User: I have an antibody Fv designed against the U6 snRNA-associated Sm-like protein LSm5.

Target: MEGSLLPLELVDKCIGSRIHIIMKSSDKEIVGTLLGFDDFVNVVLEDVTEFEMTPEGRRITKLDEILLNGNNIAMLIPGGEGPEV

Starting design: VH: EVQLVESGGGLVQPGGSLRLSCAASGFSISSRGMNWVRQAPGKGLEWVGEIKNKAGGYTTHYAESVKGRFTISRDDSKNSLYLQMNSLKTEDTAVYYCARLGSGYYGGIRIRNLDSPWGQGTTVTVSS VL: DIVMTQTPLSLSVTPGQPASISCKSSQSLVDSDGDIYLNWVLQKPGQSPQRLIYEASKRASGVPDRFSGSGSGTDFTLKISRVEAEDVGVYYCMQDLYGITFGQGTKLEIK

Predicted starting complex, target first:
């Protein structure tokens, strides 16, 4: 344990910060402020913007607060800027 | 961005009433307990009361100094919090803030009290 | 109910020097899971309050690392390693385990 950073410690450092989440399906990305998480990296976000790639182009959805299942998360990126338009 | 905006303050005579409003944006109050806090001129912060979220039965609690005179309510569909102040006294003169204070849970996950925004407040003056 | 007592109530500090503020609660602010319910809030002149520290020792987003919190149980301390002009204001400890209670506040001034 000493000398290595556990994965949950990395997520804990993001509490209160904007975070950019890449979903496993890769056609959905989520930006929000991280409020909390559990041992399975299920996460609660607020001030959320969801970016979804569809056949008709990118769809942007604003959400106040979401619970995101950790099984569907591919990547957590501190900084929270989201995809370029 | 996460924001809270208070409104409804003003000048009122002792014995009068006012209703304060608080509009939230960038987060949903539906998952949170919400609070009113006040600060009399030149004084410290004083907690006024809270209202729990739906999971907490929307129960309210008040500081002894306002119990029976003030009523806190919320409208989750409008993302708004209210403070009805009746039988106002000169000692109720203060800047009133709404705030999300305290820890909470969402889907069984503890939500931590980070950048809990405070609005700019709304001023209530009770004088003859 | 819970009483929160801050010392000192006023503090005058030369820029660049450290400052320390104590907060005592009448009851333990640690729950059965070991979580700590002590926060530090700063109100700068003419501004709304802002949270500096949560869970006794964790800095809120954007708070400089010269601010540090410590303590557990009933005794808590906020330290500023090097006071800067922008740090002036009133510092409150606040408990959120049993409702919400603020300390009396500590006014920090630059001399």
């Amino acid at each position: 344990m000493e000398g290595s950073l556990l994965p949950l410690e990395l997520v804990d450092k993001c509490i209160g910060s904007r975070i950019h989440i890449i979903m496993k399906s890769s056609d959905k990305e989520i930006v929000g402020t991280l409020l909390g998480f559990d041992d399975f990296v299920n996460v609660v976000l607020e001030d959320v913007t969801e970016f979804e790639m569809t056949p008709e182009g990118r769809r942007i959805t604003k959400l106040d607060e979401i619970l995101l299942n950790g099984n569907n998360i591919a990547m957590l990126i501190p900084g929270g800027e989201g995809p370029e338009v | 961005e996460v924001q809270l905006v208070e409104s409804g303050g003003g000048l009122v005579q002792p014995g009068g009433s006012l209703r304060l409003s608080c509009a939230a944006s960038g987060f949903s109050i539906s998952s949170r307990g919400m609070n009113w806090v006040r600060q009399a001129p030149g004084k410290g912060l004083e907690w006024v009361g809270e209202i729990k979220n739906k999971a907490g039965g929307y129960t309210t609690h008040y500081a002894e100094s306002v119990k029976g005179r003030f009523t806190i309510s919320r409208d989750d569909s409008k993302n708004s919090l209210y403070l009805q102040m009746n039988s106002l006294k000169t000692e109720d003169t203060a800047v009133y803030y709404c705030a999300r204070l305290g820890s909470g849970y969402y889907g069984g996950i503890r939500i931590r009290n980070l950048d809990s925004p405070w609005g700019q407040g709304t001023t209530v003056t009770v004088s003859s | 109910d819970i009483v929160m007592t801050q010392t000192p109530l006023s503090l005058s500090v030369t820029p660049g020097q450290p400052a320390s503020i104590s907060c005592k609660s009448s009851q333990s602010l640690v729950d059965s899971d070991g979580d700590i319910y002590l926060n530090w809030v700063l109100q700068k002149p003419g501004q709304s309050p802002q949270r500096l520290i949560y869970e006794a020792s964790k800095r809120a987003s954007g708070v400089p690392d010269r601010f540090s919190g410590s303590g557990s149980g009933t005794d808590f301390t906020l330290k500023i390693s090097r006071v800067e002009a922008e740090d002036v204001g009133v510092y409150y400890c606040m408990q959120d385990l049993y409702g919400i209670t603020f300390g009396q506040g500590t006014k920090l001034e630059i001399k």

How does it sit?

Model: Every structure and outcome here is a computed prediction, with nothing measured. Numbering runs sequentially along each chain, not by an antibody scheme.

CDR-H3 covers a largely hydrophobic patch on the target's strands. Heavy Tyr106, Ile109 and Ile111 gather around target Val44, while heavy Arg112 and target Leu35 share a backbone hydrogen bond. Alongside, heavy Arg32 forms salt bridges with target Glu46 and Glu65, and heavy Arg100 also pairs with Glu46.

User: Is heavy R110S/light S61L enhancing, neutral or detrimental for affinity?

Model: Detrimental, as predicted. Heavy Arg110 in CDR-H3 grazes target Leu35, Gly36 and Phe37, and light Ser61 in CDR-L2 grazes target Gly16. The candidate has no reliable pose, and neither swap can be singled out.

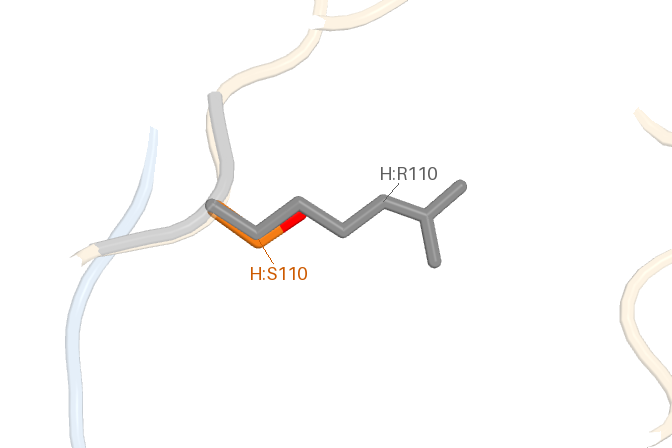
Heavy R110S, old side chain gray and new orange, with no target residue (blue in other close-ups) near enough to draw. These views use one predicted model apiece and draw its polar contacts as dashes; the text goes by what most predictions agree on, which may be fewer bonds.

User: Does heavy G26S undermine what the current lead does well?

Model: Yes, predicted binding weakens. Heavy Gly26 in CDR-H1 makes a backbone hydrogen bond with target Asp47, and the serine version cannot be placed confidently. Glycine may permit a backbone shape that this bond needs.

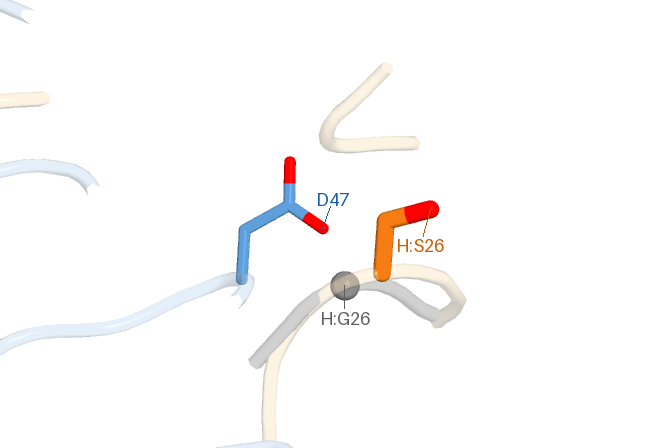
Heavy G26S laid onto the earlier pose, beside target Asp47.

User: Say we introduce heavy S28V. Gain, loss or no real change?

Model: A large predicted loss. Heavy Ser28 in CDR-H1 brushes target Asp64 and Glu65. Branched, nonpolar valine may suit that acidic edge poorly, though there is no dependable pose to check.

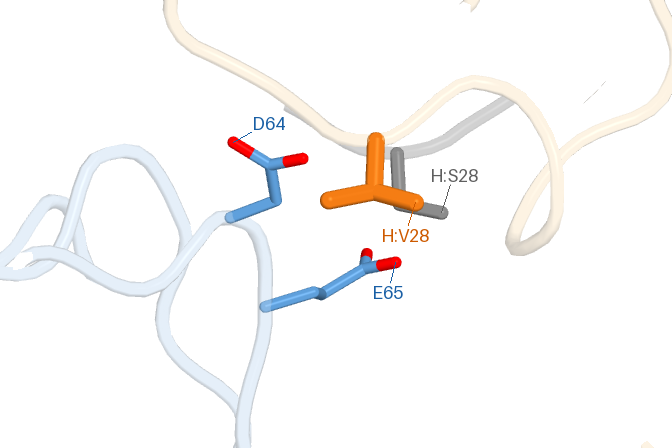
Heavy S28V laid onto the earlier pose, beside target Asp64 and Glu65.

User: Is heavy I109L likely to hurt the interaction?

Model: Yes, it is expected to hurt badly. Heavy Ile109 nestles against target Gly36, Phe37, Asp38, Asn42 and Val44, and leucine leaves the pose uncertain. The two are the same size but branch differently, which suggests shape matters here.

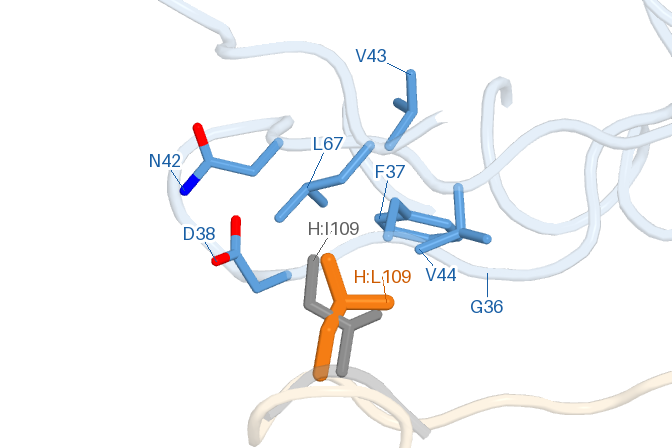
Heavy I109L with target residues including Gly36, Phe37 and Val44.

User: Would dropping heavy G26H from the panel mean missing a better binder?

Model: No, modelled binding declines. As with serine, no trustworthy pose shows whether the bond to target Asp47 survives. Both results fit a preference for glycine.

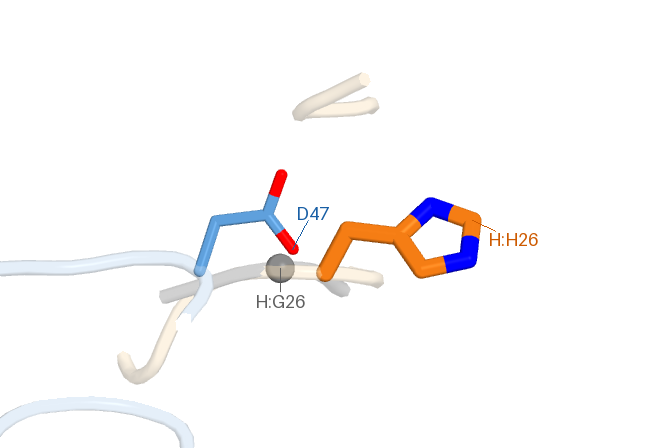
Heavy G26H laid onto the earlier pose, beside target Asp47.

User: Any binding penalty from heavy I109F?

Model: Yes, a large predicted penalty, and no settled pose. The ring may be too bulky for the spot isoleucine fills by target Gly36 and Val44.

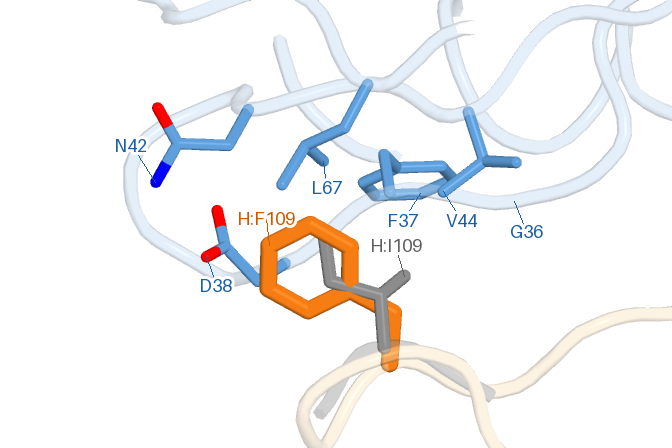
Heavy I109F with target residues including Gly36, Asn42 and Val44.

User: How would you classify heavy L114K: enhancing, neutral or detrimental?

Model: Enhancing, by prediction, so this candidate becomes the current lead. Heavy Leu114 in CDR-H3 rests on target Ile15 and Gly16. Lysine still lies against Ile15, a loop residue, and adds a hydrogen bond to its backbone, plausibly the source of the gain. Elsewhere, heavy Phe27 loses contact with target Glu46.

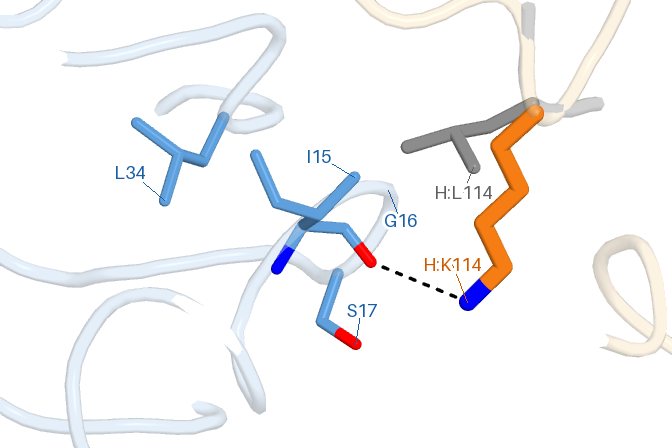
Heavy L114K with target Ile15, Gly16, Ser17 and Leu34.

User: Does heavy G56E undermine the current lead?

Model: No, it is predicted to build on it, and joins L114K in the current lead. Neither residue at this CDR-H2 position touches the target steadily, and heavy Tyr106 loses contact with target Ile66. The contacts don't explain the gain.

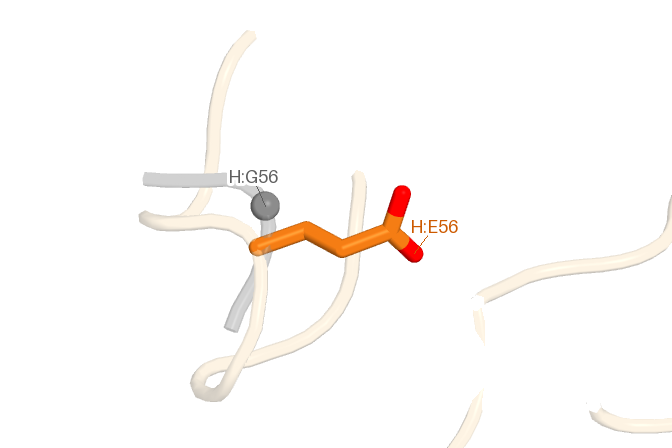
Heavy G56E, the old binder laid onto the new pose, with no target residue near enough to draw.

User: Suppose we make heavy R32L. Gain, loss or no real change?

Model: A large computed loss. Heavy Arg32 in CDR-H1 has a salt bridge with target Glu46 that leucine cannot make, and the pose becomes uncertain. Removing positive charge beside an acidic surface may be responsible.

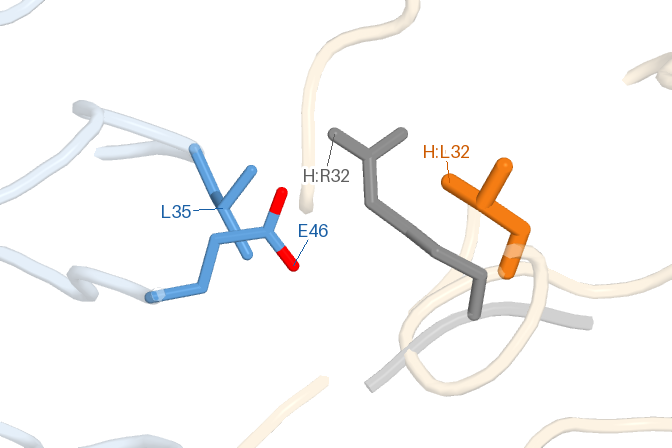
Heavy R32L with target Leu35 and Glu46.

User: Is heavy S30Y/S31H likely to hurt?

Model: Yes, predicted binding falls. In CDR-H1, heavy Ser30 grazes target Glu65 and heavy Ser31 sits against it. Tyrosine makes no steady contact, and histidine only skims Glu65. Heavy Arg32 gains a salt bridge to Glu65, and heavy Lys114 a hydrogen bond to target Gly16's backbone. However, light Lys58 loses its salt bridge with target Asp12, and light Asp35 brings a like charge near that residue, which may outweigh the gains.

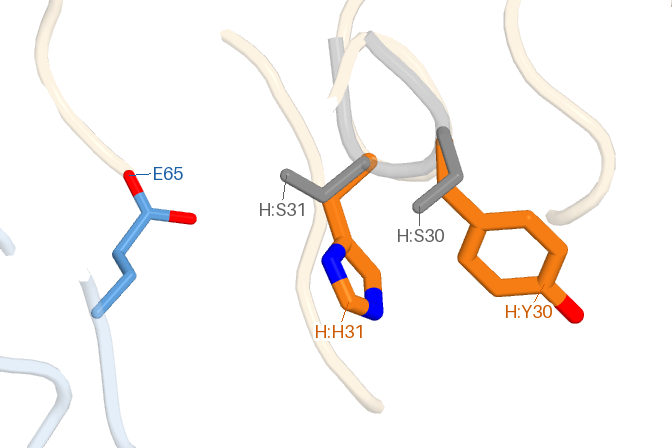
Heavy S30Y/S31H beside target Glu65, the old binder laid onto the new pose.

User: If I drop heavy R110K/R112K, do I miss a better binder?

Model: No, binding is expected to decline. Heavy position 110 stays marginal to the interface. Heavy Lys112 keeps arginine's salt bridge to Asp12 on the target's helix, its packing against target Ile15 and its backbone bond to target Leu35. Such similar contacts leave the decline unexplained.

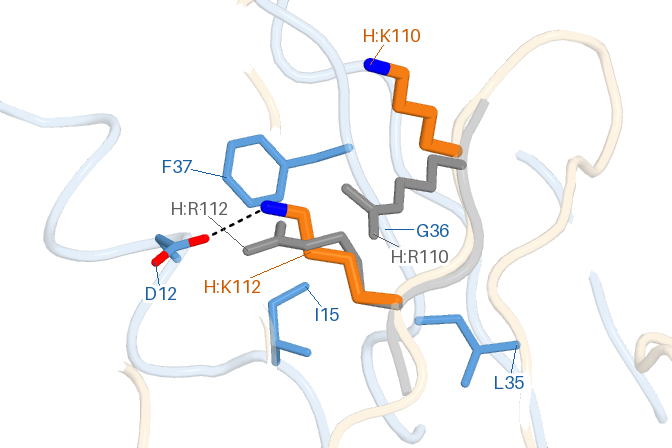
Heavy R110K/R112K with target residues including Asp12, Ile15 and Leu35.

User: Any penalty from heavy R112E/K114I?

Model: Yes, a steep predicted one, with no reliable pose. Heavy Arg112 pairs with target Asp12, which glutamate could repel, while heavy Lys114 only brushes target Ile15 in the current lead. Charge reversal is a plausible cause, but the swaps aren't separated.

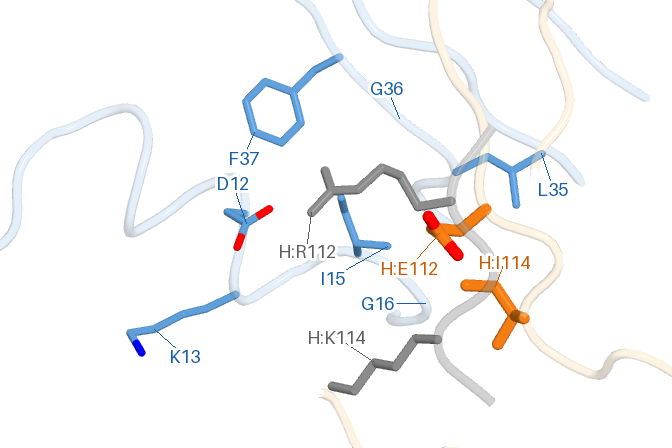
Heavy R112E/K114I with target residues including Asp12, Ile15 and Leu35.

User: Classify heavy S28K/Y106R: enhancing, neutral or detrimental?

Model: Neutral, as modelled, so the current lead stays. Heavy Ser28 grazes target Glu46, whereas lysine forms a salt bridge with target Asp64. Heavy Tyr106 lies against target Val44, Glu65 and Leu67; arginine keeps the first two and pairs with Glu65's charge, but loses Leu67. New salt bridges may offset lost packing.

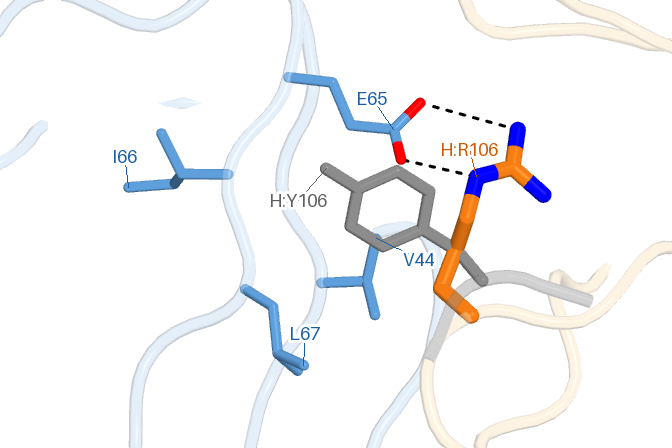
Heavy Y106R with target Val44, Glu65, Ile66 and Leu67.

User: Does heavy I109F undermine the current lead as it now stands?

Model: Yes, severely, according to the prediction. Isoleucine's fit against target Gly36, Phe37, Asp38, Asn42 and Val44 again gives way to an uncertain pose. The swaps carried forward apparently make the ring no easier to accommodate.

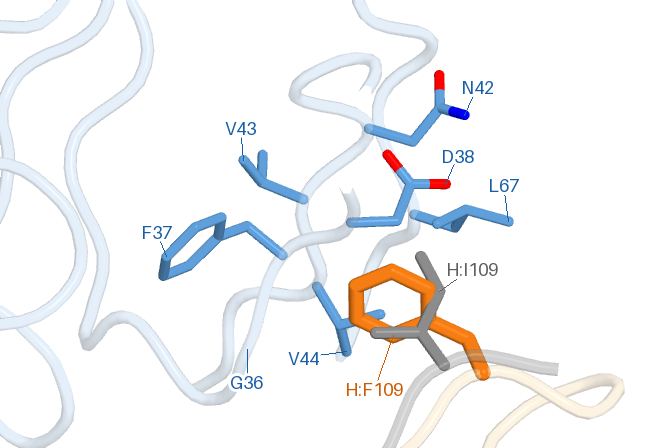
Heavy I109F with target residues including Phe37, Asp38 and Val44.

User: Say we engineer in heavy S30R/S31M. Gain, loss or no real change?

Model: A predicted gain, making this candidate the current lead. The serines touch only target Glu65. Heavy Arg30 forms a salt bridge with it, leans on target Asp64 and hydrogen-bonds to that residue's backbone. Heavy Met31 spans target Leu35 and Glu65. Longer side chains seem to reach both acidic and nonpolar surface, though neither earns sole credit. Heavy Arg32 loses its bridge to target Glu46, so that bridge alone may not explain the R32L result.

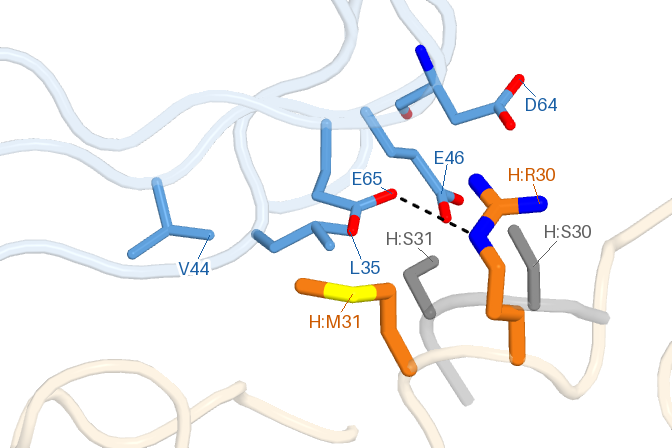
Heavy S30R/S31M with target residues including Leu35, Asp64 and Glu65.

User: Is heavy I111Y/R112L likely to hurt the interaction?

Model: Yes, predicted binding falls sharply, with no dependable pose. Heavy Ile111 rests on target Leu35 and Val44, where tyrosine may be crowded, and leucine cannot replace heavy Arg112's salt bridge to target Asp12. Either or both could matter.

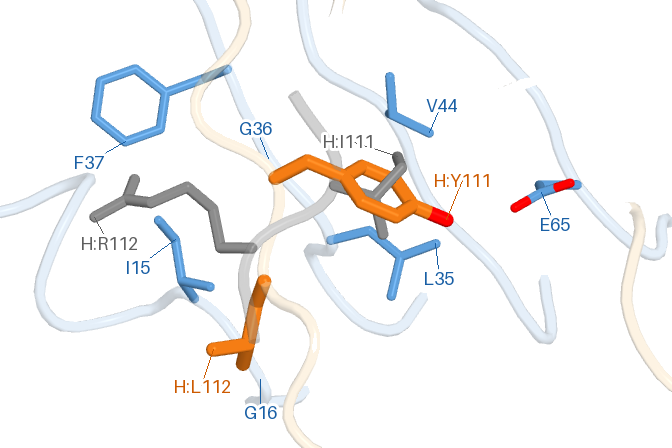
Heavy I111Y/R112L with target residues including Ile15, Leu35 and Val44.

User: Would leaving out heavy I109N mean missing a better binder?

Model: No, computed binding is far worse, and the pose is unresolved. Polar asparagine probably cannot reproduce isoleucine's close fit against target Gly36, Phe37, Asn42 and Val44.

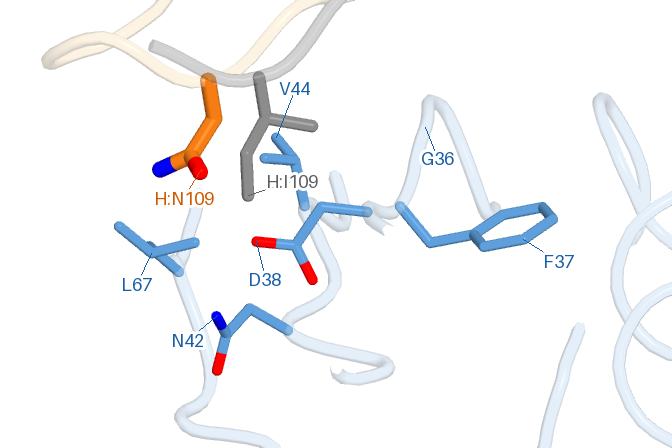
Heavy I109N laid onto the earlier pose, near target residues including Gly36, Phe37 and Val44.

User: Which design comes out best overall?

Model: The one carrying heavy S30R/S31M/G56E/L114K. It is predicted to bind far better than the start, with a confidently modelled interface.

Final design: VH: EVQLVESGGGLVQPGGSLRLSCAASGFSIRMRGMNWVRQAPGKGLEWVGEIKNKAEGYTTHYAESVKGRFTISRDDSKNSLYLQMNSLKTEDTAVYYCARLGSGYYGGIRIRNKDSPWGQGTTVTVSS VL: DIVMTQTPLSLSVTPGQPASISCKSSQSLVDSDGDIYLNWVLQKPGQSPQRLIYEASKRASGVPDRFSGSGSGTDFTLKISRVEAEDVGVYYCMQDLYGITFGQGTKLEIK

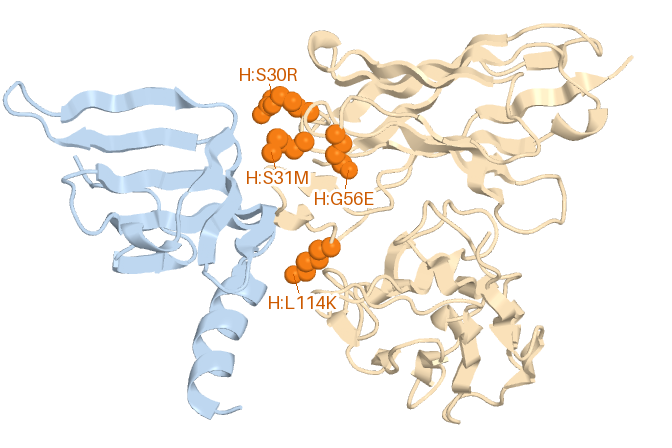
The final complex, target pale blue and binder pale orange, with side chains that differ from the start as orange spheres.

User: What does this target want from a binder?

Model: The predictions favor a hydrophobic core of heavy Tyr106, Ile109 and Ile111 around target Val44, with isoleucine specifically at 109. Around it, they favor positive side chains facing acids: heavy Arg30 at target Asp64 and Glu65, and heavy Arg112 and light Lys58 at target Asp12, although light Glu55 leaves a like charge nearby. Flexible, nonpolar heavy Met31 adds packing against target Leu35. Heavy Lys114 and Glu56 are also favored, without firm contacts in the final complex.

They disfavor leucine, phenylalanine or asparagine at heavy 109, serine or histidine in place of heavy Gly26, valine at heavy 28 and leucine in place of heavy Arg32. Every candidate replacing heavy Arg112 also fares worse, though always alongside a second swap.